# Designing a minibinder against a YbaB/EbfC protein

The target is a YbaB/EbfC DNA-binding family protein from Microbacterium.

Target sequence: MYGSPEETLARIEEDTRRAQERGEKLPMLQAAIADVRAKAVARTRDISVEVDAAGVIRDLEIADSALDRGGRRVSAEVMELVAKATKNARVRTLEVTTEIMGESDPIVGVVAAELIPDQEDDGVTRRGGLR

Starting binder: MDERGRRREREREREEMEEEFEAFYEYEAVIDEEFERMVDLLFWLFRLLKGRPPDSEETRERVFRIAEQENATEVERAEEARLRIEEIEERAER

This is the structural model for those sequences.
Amino acid sequence: MYGSPEETLARIEEDTRRAQERGEKLPMLQAAIADVRAKAVARTRDISVEVDAAGVIRDLEIADSALDRGGRRVSAEVMELVAKATKNARVRTLEVTTEIMGESDPIVGVVAAELIPDQEDDGVTRRGGLR
Amino acid sequence: MDERGRRREREREREEMEEEFEAFYEYEAVIDEEFERMVDLLFWLFRLLKGRPPDSEETRERVFRIAEQENATEVERAEEARLRIEEIEERAER
């Protein structure tokens, strides 16, 4: 049993400091995830895609040399790069969460669960959400 | 120790208990703020990753359930602190 009022006060003050520090990390985490960018580059290096954590395209570069292989092929390569860049962004988001909150913080598991696709894409129509 | 000394000692003990309750209420305010920030983060995160507004009842329930789980340890610590302060107060009145 804790014995003194002084020990009780010190415990409360330490718990307050710890809770305040974790609470301050939450807006920092939000800002860091909002700033995530991930890139994928074609093997030929003439097409690149950059996405944010949600997979929204933030930059797309197609060199004139890539256009020689035609619009259908270029379009397919862009879609593949978007998928790859999105996967990279999800990995980066988890890394950022771990760096800010710490590997042992339960929120890391929450973020990881939300980033993992339910299953590989099999063409089944689903209710909304990102895919 | 005379009656005046005993009165001054009781006054100091009362002041210390008041300080502990003030610290406890500050702790509760801090963990309430942490909880609100967690809720805000989760709504934002689900909107970002799922691509829809967090206005469904199911999404709201999930957000609050997770936030409550993340806050549970702090809530338990706050309850333990309250009980400890009340135990100290009870002993001082004897």
């Amino acid at each position: 049993m804790y014995g003194s009022p002084e020990e009780t006060l010190a415990r409360i003050e330490e718990d307050t400091r710890r809770a305040q520090e974790r609470g301050e990390k939450l807006p920092m985490l939000q800002a860091a995830i909002a700033d995530v960018r991930a890139k994928a580059v074609a093997r030929t290096r003439d097409i690149s895609v950059e996405v944010d954590a949600a997979g929204v395209i933030r930059d797309l570069e197609i060199a004139d040399s890539a256009l020689d292989r035609g619009g259908r092929r270029v379009s397919a390569e862009v879609m593949e790069l978007v998928a790859k860049a999105t996967k990279n962004a999800r990995v980066r988001t988890l890394e950022v969460t771990t760096e800010i909150m710490g590997e042992s913080d339960p929120i890391v598991g929450v973020v990881a669960a939300e980033l993992i696709p339910d299953q590989e894409d099999d063409g089944v129509t689903r209710r909304g959400g990102l895919r | 120790m005379d009656e005046r000394g005993r009165r001054r000692e009781r006054e100091r003990e009362r002041e210390e208990m008041e300080e502990e309750f003030e610290a406890f209420y500050e702790y509760e305010a801090v963990i309430d703020e942490e909880f609100e920030r967690m809720v805000d983060l989760l709504f934002w995160l689900f909107r970002l990753l799922k691509g829809r507004p967090p206005d469904s009842e199911e999404t709201r329930e999930r957000v609050f359930r997770i936030a409550e789980q993340e806050n549970a340890t702090e809530v338990e610590r706050a309850e333990e602190a309250r009980l400890r302060i009340e135990e100290i107060e009870e002993r001082a009145e004897r």

All structures and effects on binding described here come from computation, not experiment.

## Round 1

Problem: The binder's first helix receives Tyr27 to Leu, Arg37 to Ser, Met38 to Ile and Leu48 to Val. On the target, the old residues touch, respectively, Asp15 and Thr16; Gly23, Leu26 and Pro27; Leu26 and Ile107; and Ala54. What happens to predicted binding?

Solution: It is essentially unchanged, and the starting design remains the running best. Leu27 adds target Ile12, while Ser37 and Ile38 keep only Leu26 and Val48 grazes Ala54. Gains and losses may cancel.

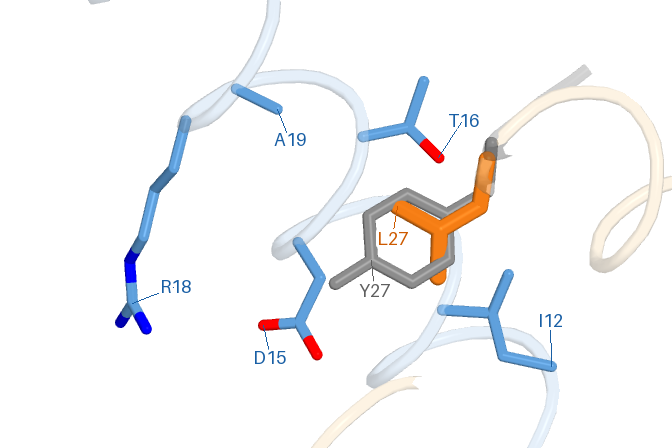
Tyr27 to Leu near target Ile12, Asp15 and Thr16, with the old side chain gray, the new one orange and target residues blue. Dashes in these pictures mark polar contacts in a single prediction; the discussion ignores those that don't recur across predictions.

## Round 2

Problem: Tyr27 to Thr, Leu49 to Met and Lys50 to Asn alter the first helix, and Glu70 to Tyr the second. Tyr27 lies against target Asp15 and Thr16, Leu49 and Lys50 meet Glu114, and Glu70 forms a salt bridge with Arg22. How does this compare?

Solution: The predicted effect is strongly negative, so nothing is kept. Thr27, Met49 and Tyr70 make hydrogen bonds, but the salt bridge goes and binder Arg37 loses its packing. The bulky ring at 70 may fit poorly.

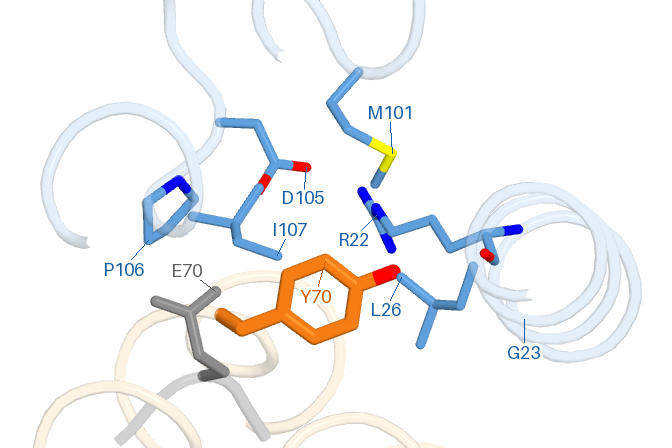
Glu70 to Tyr near target Arg22, Asp105 and Pro106.

## Round 3

Problem: Glu19 to Leu, Leu41 to Gln and Phe46 to Arg in the first helix accompany Glu70 to Phe. The old residues meet target Leu9 (lightly), Gln30, Glu114 and Arg22, respectively. Stronger or weaker?

Solution: This is expected to be a much weaker binder and is dropped. Gln41 hydrogen-bonds to target Gln30, Arg46 pairs with Glu114, and Phe70 rests on Arg22 and Leu26. An aromatic ring at 70 is again a suspect, though not tested alone.

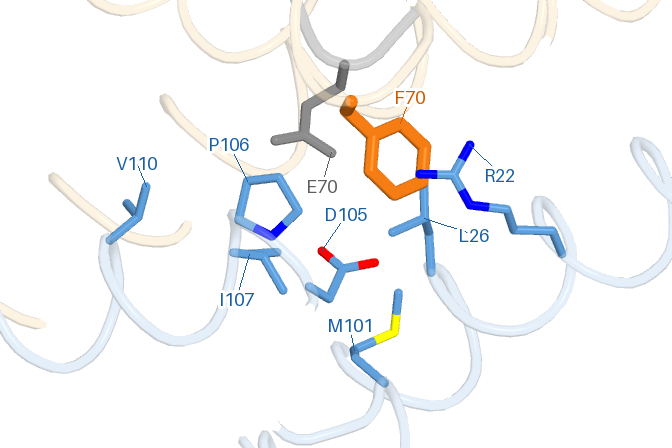
Glu70 to Phe near target Arg22, Leu26 and Pro106.

## Round 4

Problem: The first helix takes Glu20 to Met, Glu34 to Asn and Leu48 to Ile. Glu20 touches target Pro5, Glu34 forms a salt bridge with Arg22, and Leu48 rests on Ala54. What is the effect?

Solution: The predicted effect is positive, and all three replacements enter the running best. Met20 covers target Pro5 and Thr8, Asn34 hydrogen-bonds to Ala19's backbone, and Ile48 brushes Ile33, Ala53 and Ala54. Binder Leu41 and Leu42 now reach target Ile107, so added nonpolar contact may outweigh the lost salt bridge.

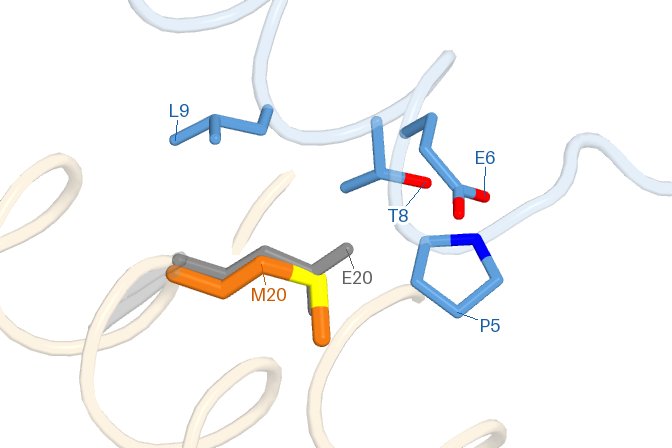
Glu20 to Met near target Pro5, Thr8 and Leu9.

## Round 5

Problem: Late in the first helix come Leu42 to Pro, Leu45 to Ile and Lys50 to Ser. Both leucines contact target Ile107, and Lys50 pairs with Glu114. How does the design fare?

Solution: A much weaker binder is expected, and the running best stands. Pro42 makes no lasting contact, Ile45 moves to target Ile33, and Ser50 loses the salt bridge. Proline, lacking a backbone amide hydrogen, probably also disrupts the helix.

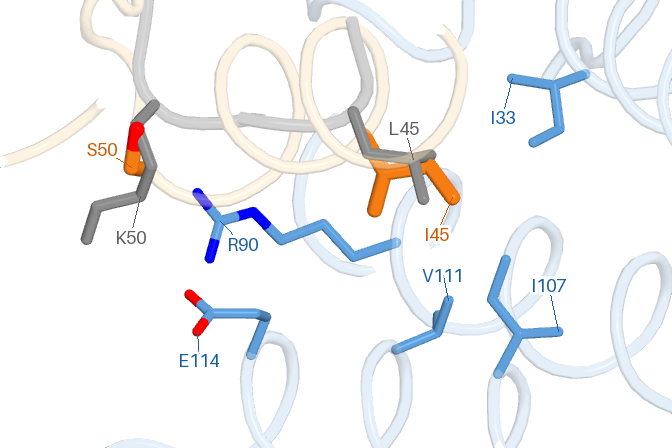
Leu45 to Ile and Lys50 to Ser near target Ile33, Ile107 and Glu114.

## Round 6

Problem: Met20 to Phe and Phe24 to Pro change the first helix, Arg62 to Lys and Ile66 to Lys the second. Met20 covers target Pro5 and Thr8, Phe24 grazes Ile12, and the other two meet Val110, Arg62 only faintly. What follows?

Solution: The predicted effect is sharply negative, and the set is discarded. Phe20 adds target Leu9, but Lys62 disengages and Lys66 puts a charge beside nonpolar Val110. Pro24 may also distort the helix.

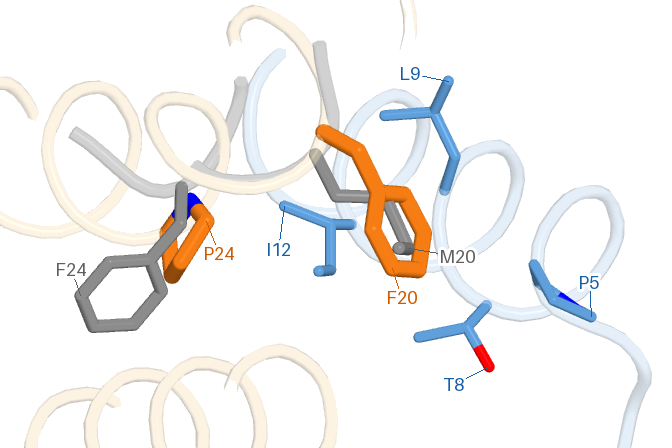
Met20 to Phe and Phe24 to Pro near target Pro5, Thr8, Leu9 and Ile12.

## Round 7

Problem: The first helix receives Met20 to Glu, Met38 to Trp, Phe46 to His and Ile48 to Met. The old residues touch target Pro5 and Thr8; Leu26; Glu114; and, lightly, Ile33, Ala53 and Ala54. Does the prediction move?

Solution: The predicted effect is about neutral, leaving the running best in place. Glu20 gives up target Thr8, while Trp38 adds Met101 and Ile107, His46 hydrogen-bonds to Glu114, and Met48 reaches Asp52. These may offset one another.

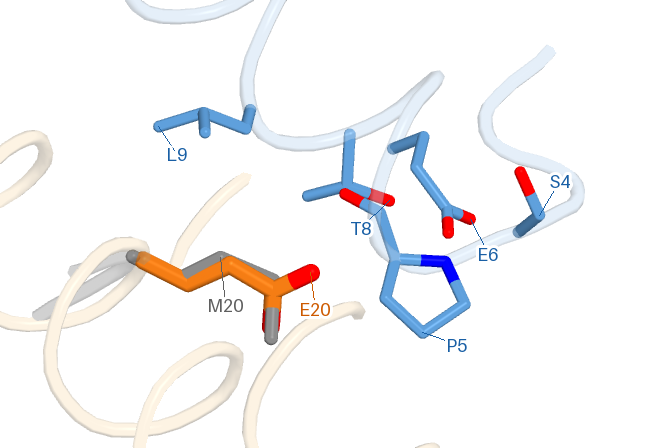
Met20 to Glu near target Pro5 and Thr8.

## Round 8

Problem: Glu19 to Val and Leu42 to Ala join two second-helix replacements, Glu74 to Asp and Arg77 to Pro. Glu19 and Leu42 touch target Leu9 and Ile107, while Glu74 and Arg77 form salt bridges with Arg22 and Asp15. What is expected?

Solution: The variant is expected to be a far weaker binder and is set aside. The binder shifts on the target, Ala42 loses contact, and neither Asp74 nor Pro77 keeps its salt bridge. Proline may compound these losses by bending the helix.

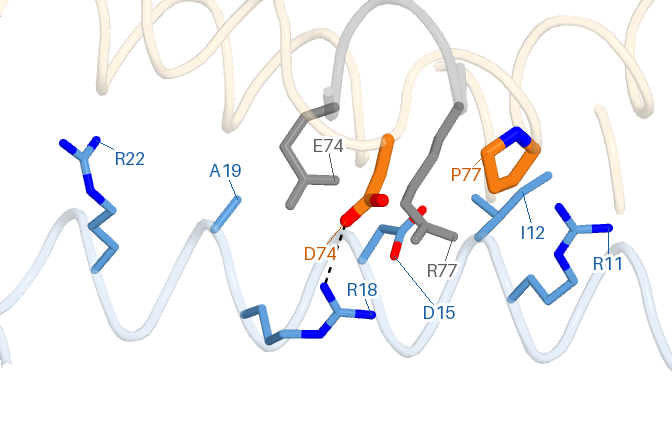
Arg77 to Pro and Glu74 to Asp near target Arg11, Ile12, Asp15 and Arg22.

## Round 9

Problem: Consider Phe24 to Gln, Arg62 to Leu and Glu70 to Gln. Phe24 and Arg62 make only glancing contacts. Glu70 touches target Pro106 and hydrogen-bonds with Arg22 and Ile107, but sits near negatively charged Asp105. Which way does it go?

Solution: The predicted effect is negative, so none is retained. Gln24 and Leu62 remain peripheral, and Gln70 loses steady contact. Removing the repulsion may not repay those lost interactions.

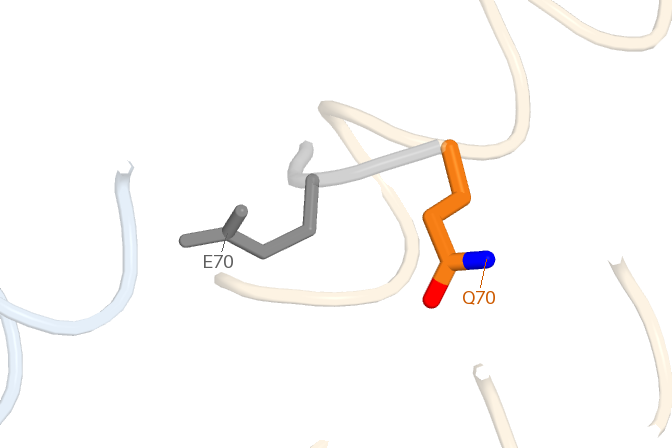
Glu70 to Gln, with the old binder laid onto the new pose and no target residue close enough to draw.

## Round 10

Problem: The replacements are Leu41 to Lys, Glu70 to Ile and Glu74 to Trp. Leu41 contacts target Leu26, Gln30 and Ile107; Glu70 meets Arg22, Pro106 and Ile107; and Glu74 pairs with Arg22. What results?

Solution: A weaker binder is expected, and the running best holds. Ile70 covers target Pro106, Ile107 and Val110, and Trp74 lies along Arg18, Ala19 and Arg22. However, the salt bridge disappears and binder positions 41, 42 and 45 all leave target Ile107, which plausibly costs more.

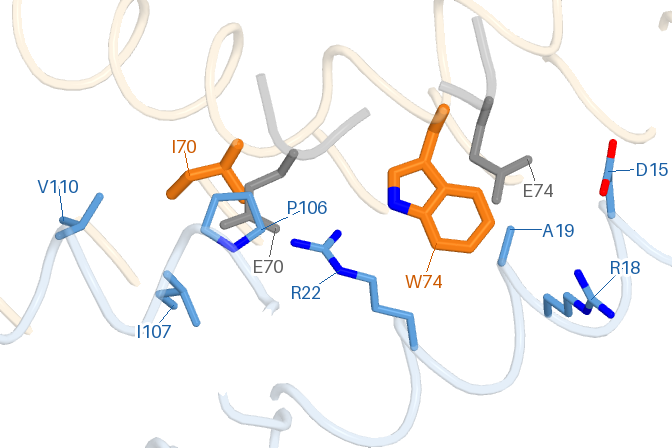
Glu70 to Ile and Glu74 to Trp near target Arg18, Arg22, Pro106 and Ile107.

## Round 11

Problem: The first helix takes Leu41 to Ile, Trp44 to Gln, Phe46 to Asn and Leu49 to Ile. Leu41 touches target Leu26, Gln30 and Ile107; Trp44 spans Gln30, Ile33 and Ala34; and the other two meet Glu114. How does it compare?

Solution: The predicted effect is negative, and the set is dropped. Gln44 hydrogen-bonds to target Gln30's backbone and Ile49 adds Leu115, but Ile41 trades Ile107 for Leu29 and Asn46 disengages. The contacts single out no culprit.

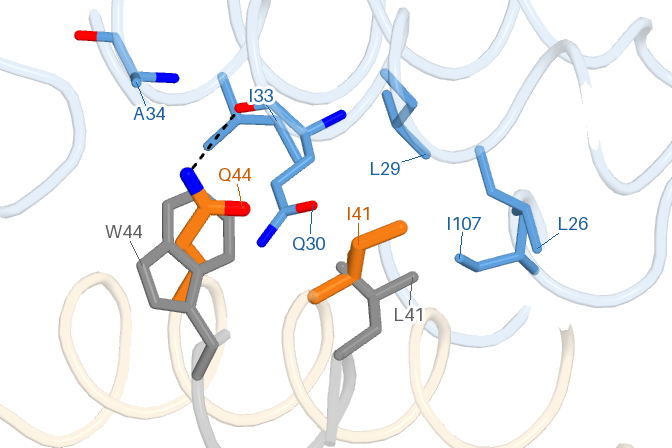
Leu41 to Ile and Trp44 to Gln near target Leu26, Gln30, Ile33 and Ile107.

## Round 12

Problem: Now come Tyr27 to Phe, Lys50 to Arg and Ile66 to Val. Tyr27 lies on target Ile12, Asp15 and Thr16, Lys50 pairs with Glu114, and Ile66 touches Val110. What is the effect?

Solution: Predicted binding hardly changes, so the running best stays. Phe27 keeps target Asp15 and Thr16, Arg50 touches Glu114 without a salt bridge, and Val66 adds Pro106. Similar side chains apparently do similar work here.

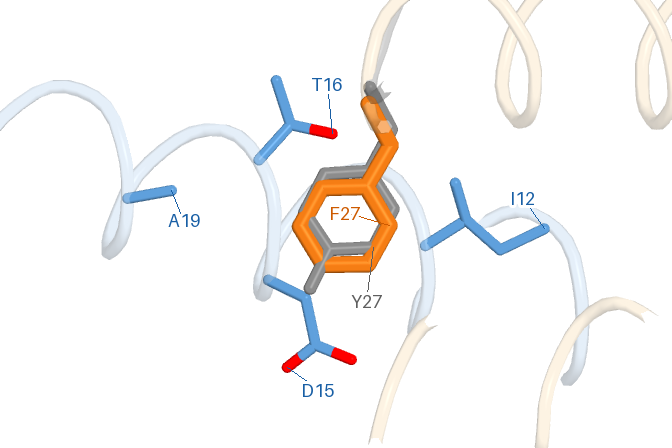
Tyr27 to Phe near target Ile12, Asp15 and Thr16.

## Round 13

Problem: Trp44 to Gln accompanies Glu74 to Pro and Arg84 to Ala in the second helix. Trp44 spans target Gln30, Ile33 and Ala34, Glu74 pairs with Arg22, and Arg84 touches Tyr2 and Thr8. Stronger or weaker?

Solution: This is expected to be a much weaker binder and is not kept. Gln44 hydrogen-bonds to target Gln30 and Ala84 touches Pro5 and Thr8. Pro74 is the likeliest liability, losing the salt bridge and probably straining the helix.

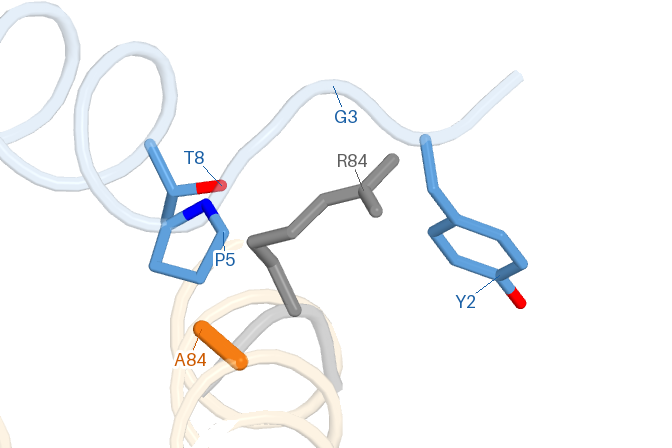
Arg84 to Ala near target Tyr2, Pro5 and Thr8.

## Round 14

Problem: Take Met20 to Phe, Glu26 to Pro and Glu74 to Arg. Met20 covers target Pro5 and Thr8, first-helix Glu26 brushes Thr16 and Gln20, and Glu74 pairs with Arg22. What happens?

Solution: The predicted effect is strongly negative, and the running best is unchanged. Phe20 adds target Leu9, but Pro26 and Arg74 make no lasting contact. Proline may break the helix, and target Arg22 may repel the new arginine.

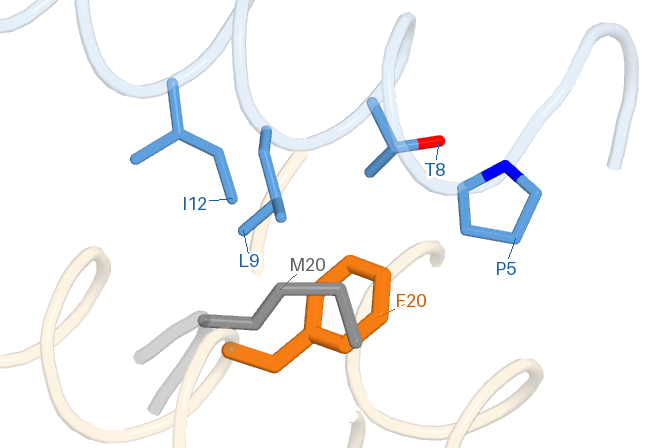
Met20 to Phe near target Pro5, Thr8 and Leu9.

## Round 15

Problem: Asp40 to Ala, Trp44 to Gln and Leu49 to Lys in the first helix join Glu70 to Leu. Asp40 has no steady partner, Trp44 spans target Gln30, Ile33 and Ala34, Leu49 touches Glu114, and Glu70 meets Arg22, Pro106 and Ile107 near Asp105. How does this fare?

Solution: It is expected to be a stronger binder, and all four replacements enter the running best. Lys49 pairs with target Glu114 and hydrogen-bonds to Arg90 through its backbone. Leu70 covers Pro106 and Ile107, keeps its backbone bond to Arg22 and removes a repulsion. Ala40 grazes Gln30, whose backbone bonds to Gln44. Better charge matching may explain the gain, though no replacement is isolated.

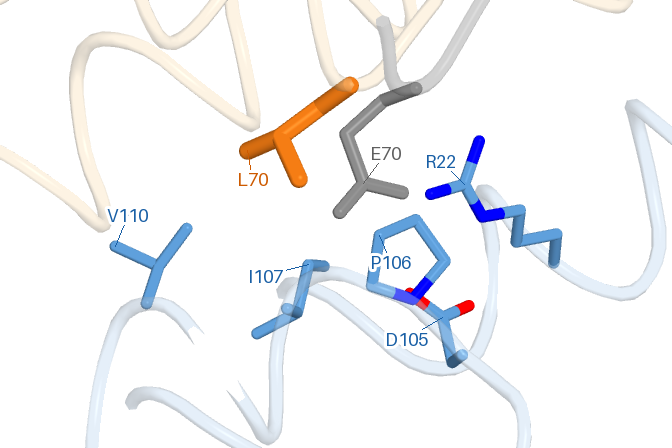
Glu70 to Leu near target Arg22, Asp105, Pro106 and Ile107.

## Round 16

Problem: The first helix receives Glu16 to Val, Met38 to Asp and Arg47 to Val. Glu16 touches target Pro5 near like-charged Glu6, Met38 rests on Leu26, and Arg47 grazes Ala54. Does the prediction move?

Solution: The predicted effect is negligible, and nothing is carried forward. Both valines keep the old contacts. Asp38 pairs with target Arg22 while binder Glu74 switches to Arg18, perhaps an even exchange for the lost packing.

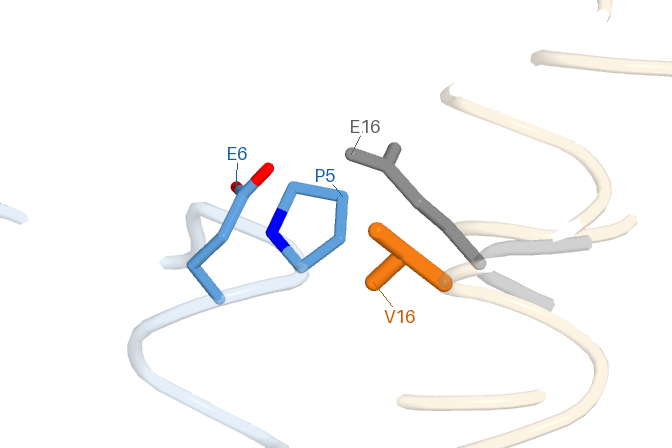
Glu16 to Val near target Pro5 and Glu6.

## Round 17

Problem: Consider Glu13 to Leu, Ile48 to Leu, Lys49 to Leu and Leu70 to Met. First-helix Glu13 has no steady partner; Ile48 touches target Ala53, Ala54 and Leu115; Lys49 bonds with Arg90 and Glu114; and Leu70 covers Pro106 and Ile107. What follows?

Solution: A far weaker binder is expected, so the set is discarded. Leu13 stays out of contact, Leu48 keeps only target Ala54, Leu49 trades both polar bonds for packing, and Met70 loses Pro106. These losses probably add up.

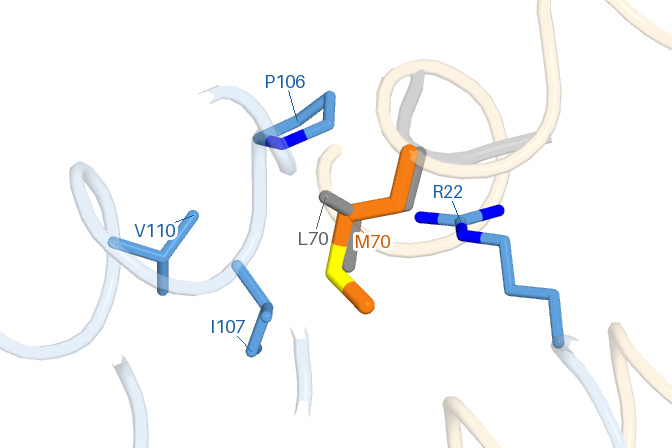
Leu70 to Met near target Arg22, Pro106 and Ile107.

## What the target wants

The best design overall comes from round 15 and also carries round 4's replacements. Its modelled interface is confident, and it is expected to be a stronger binder than the start.

Final binder: MDERGRRREREREREEMEEMFEAFYEYEAVIDENFERMVALLFQLFRIKKGRPPDSEETRERVFRIAEQLNATEVERAEEARLRIEEIEERAER

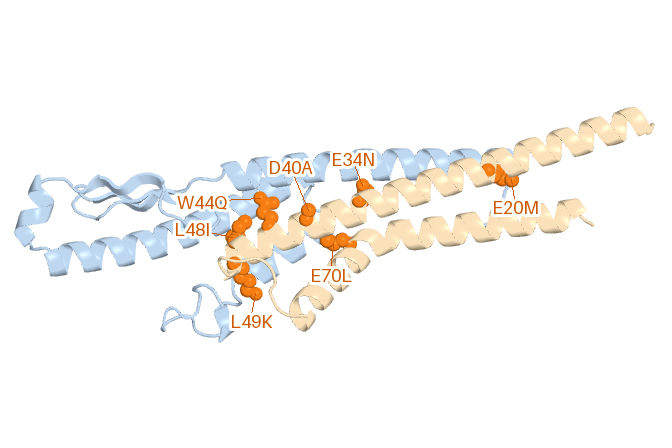
The final complex, with the target pale blue, the binder pale orange and side chains that differ from the start as orange spheres.

Because replacements come in groups, preferences at single positions are inferences. The predictions favor nonpolar binder residues along both helices: Leu41 against target Leu29 and Ile107, Leu45 against Val111 and Leu115, Ile48 against Ala53 and Ala54, Ile or Val at 66 against Val110, and Leu70 against Pro106 and Ile107.

They also favor matched charges, with binder Lys49 and Arg62 at target Glu114 and binder Glu74 at target Arg22. Binder Asn34 and Gln44 hydrogen-bond to the target's backbone, although Gln44 also appears in designs predicted to be weaker. Binder positions 20, 27 and 38 seem more tolerant.

The predictions argue against proline in either helix, which accompanies a large loss every time, and against replacing binder Glu74. Position 70 appears to need more than hydrophobicity: designs bearing Tyr, Phe, Gln, Ile or Met there are all expected to be weaker binders than their parents.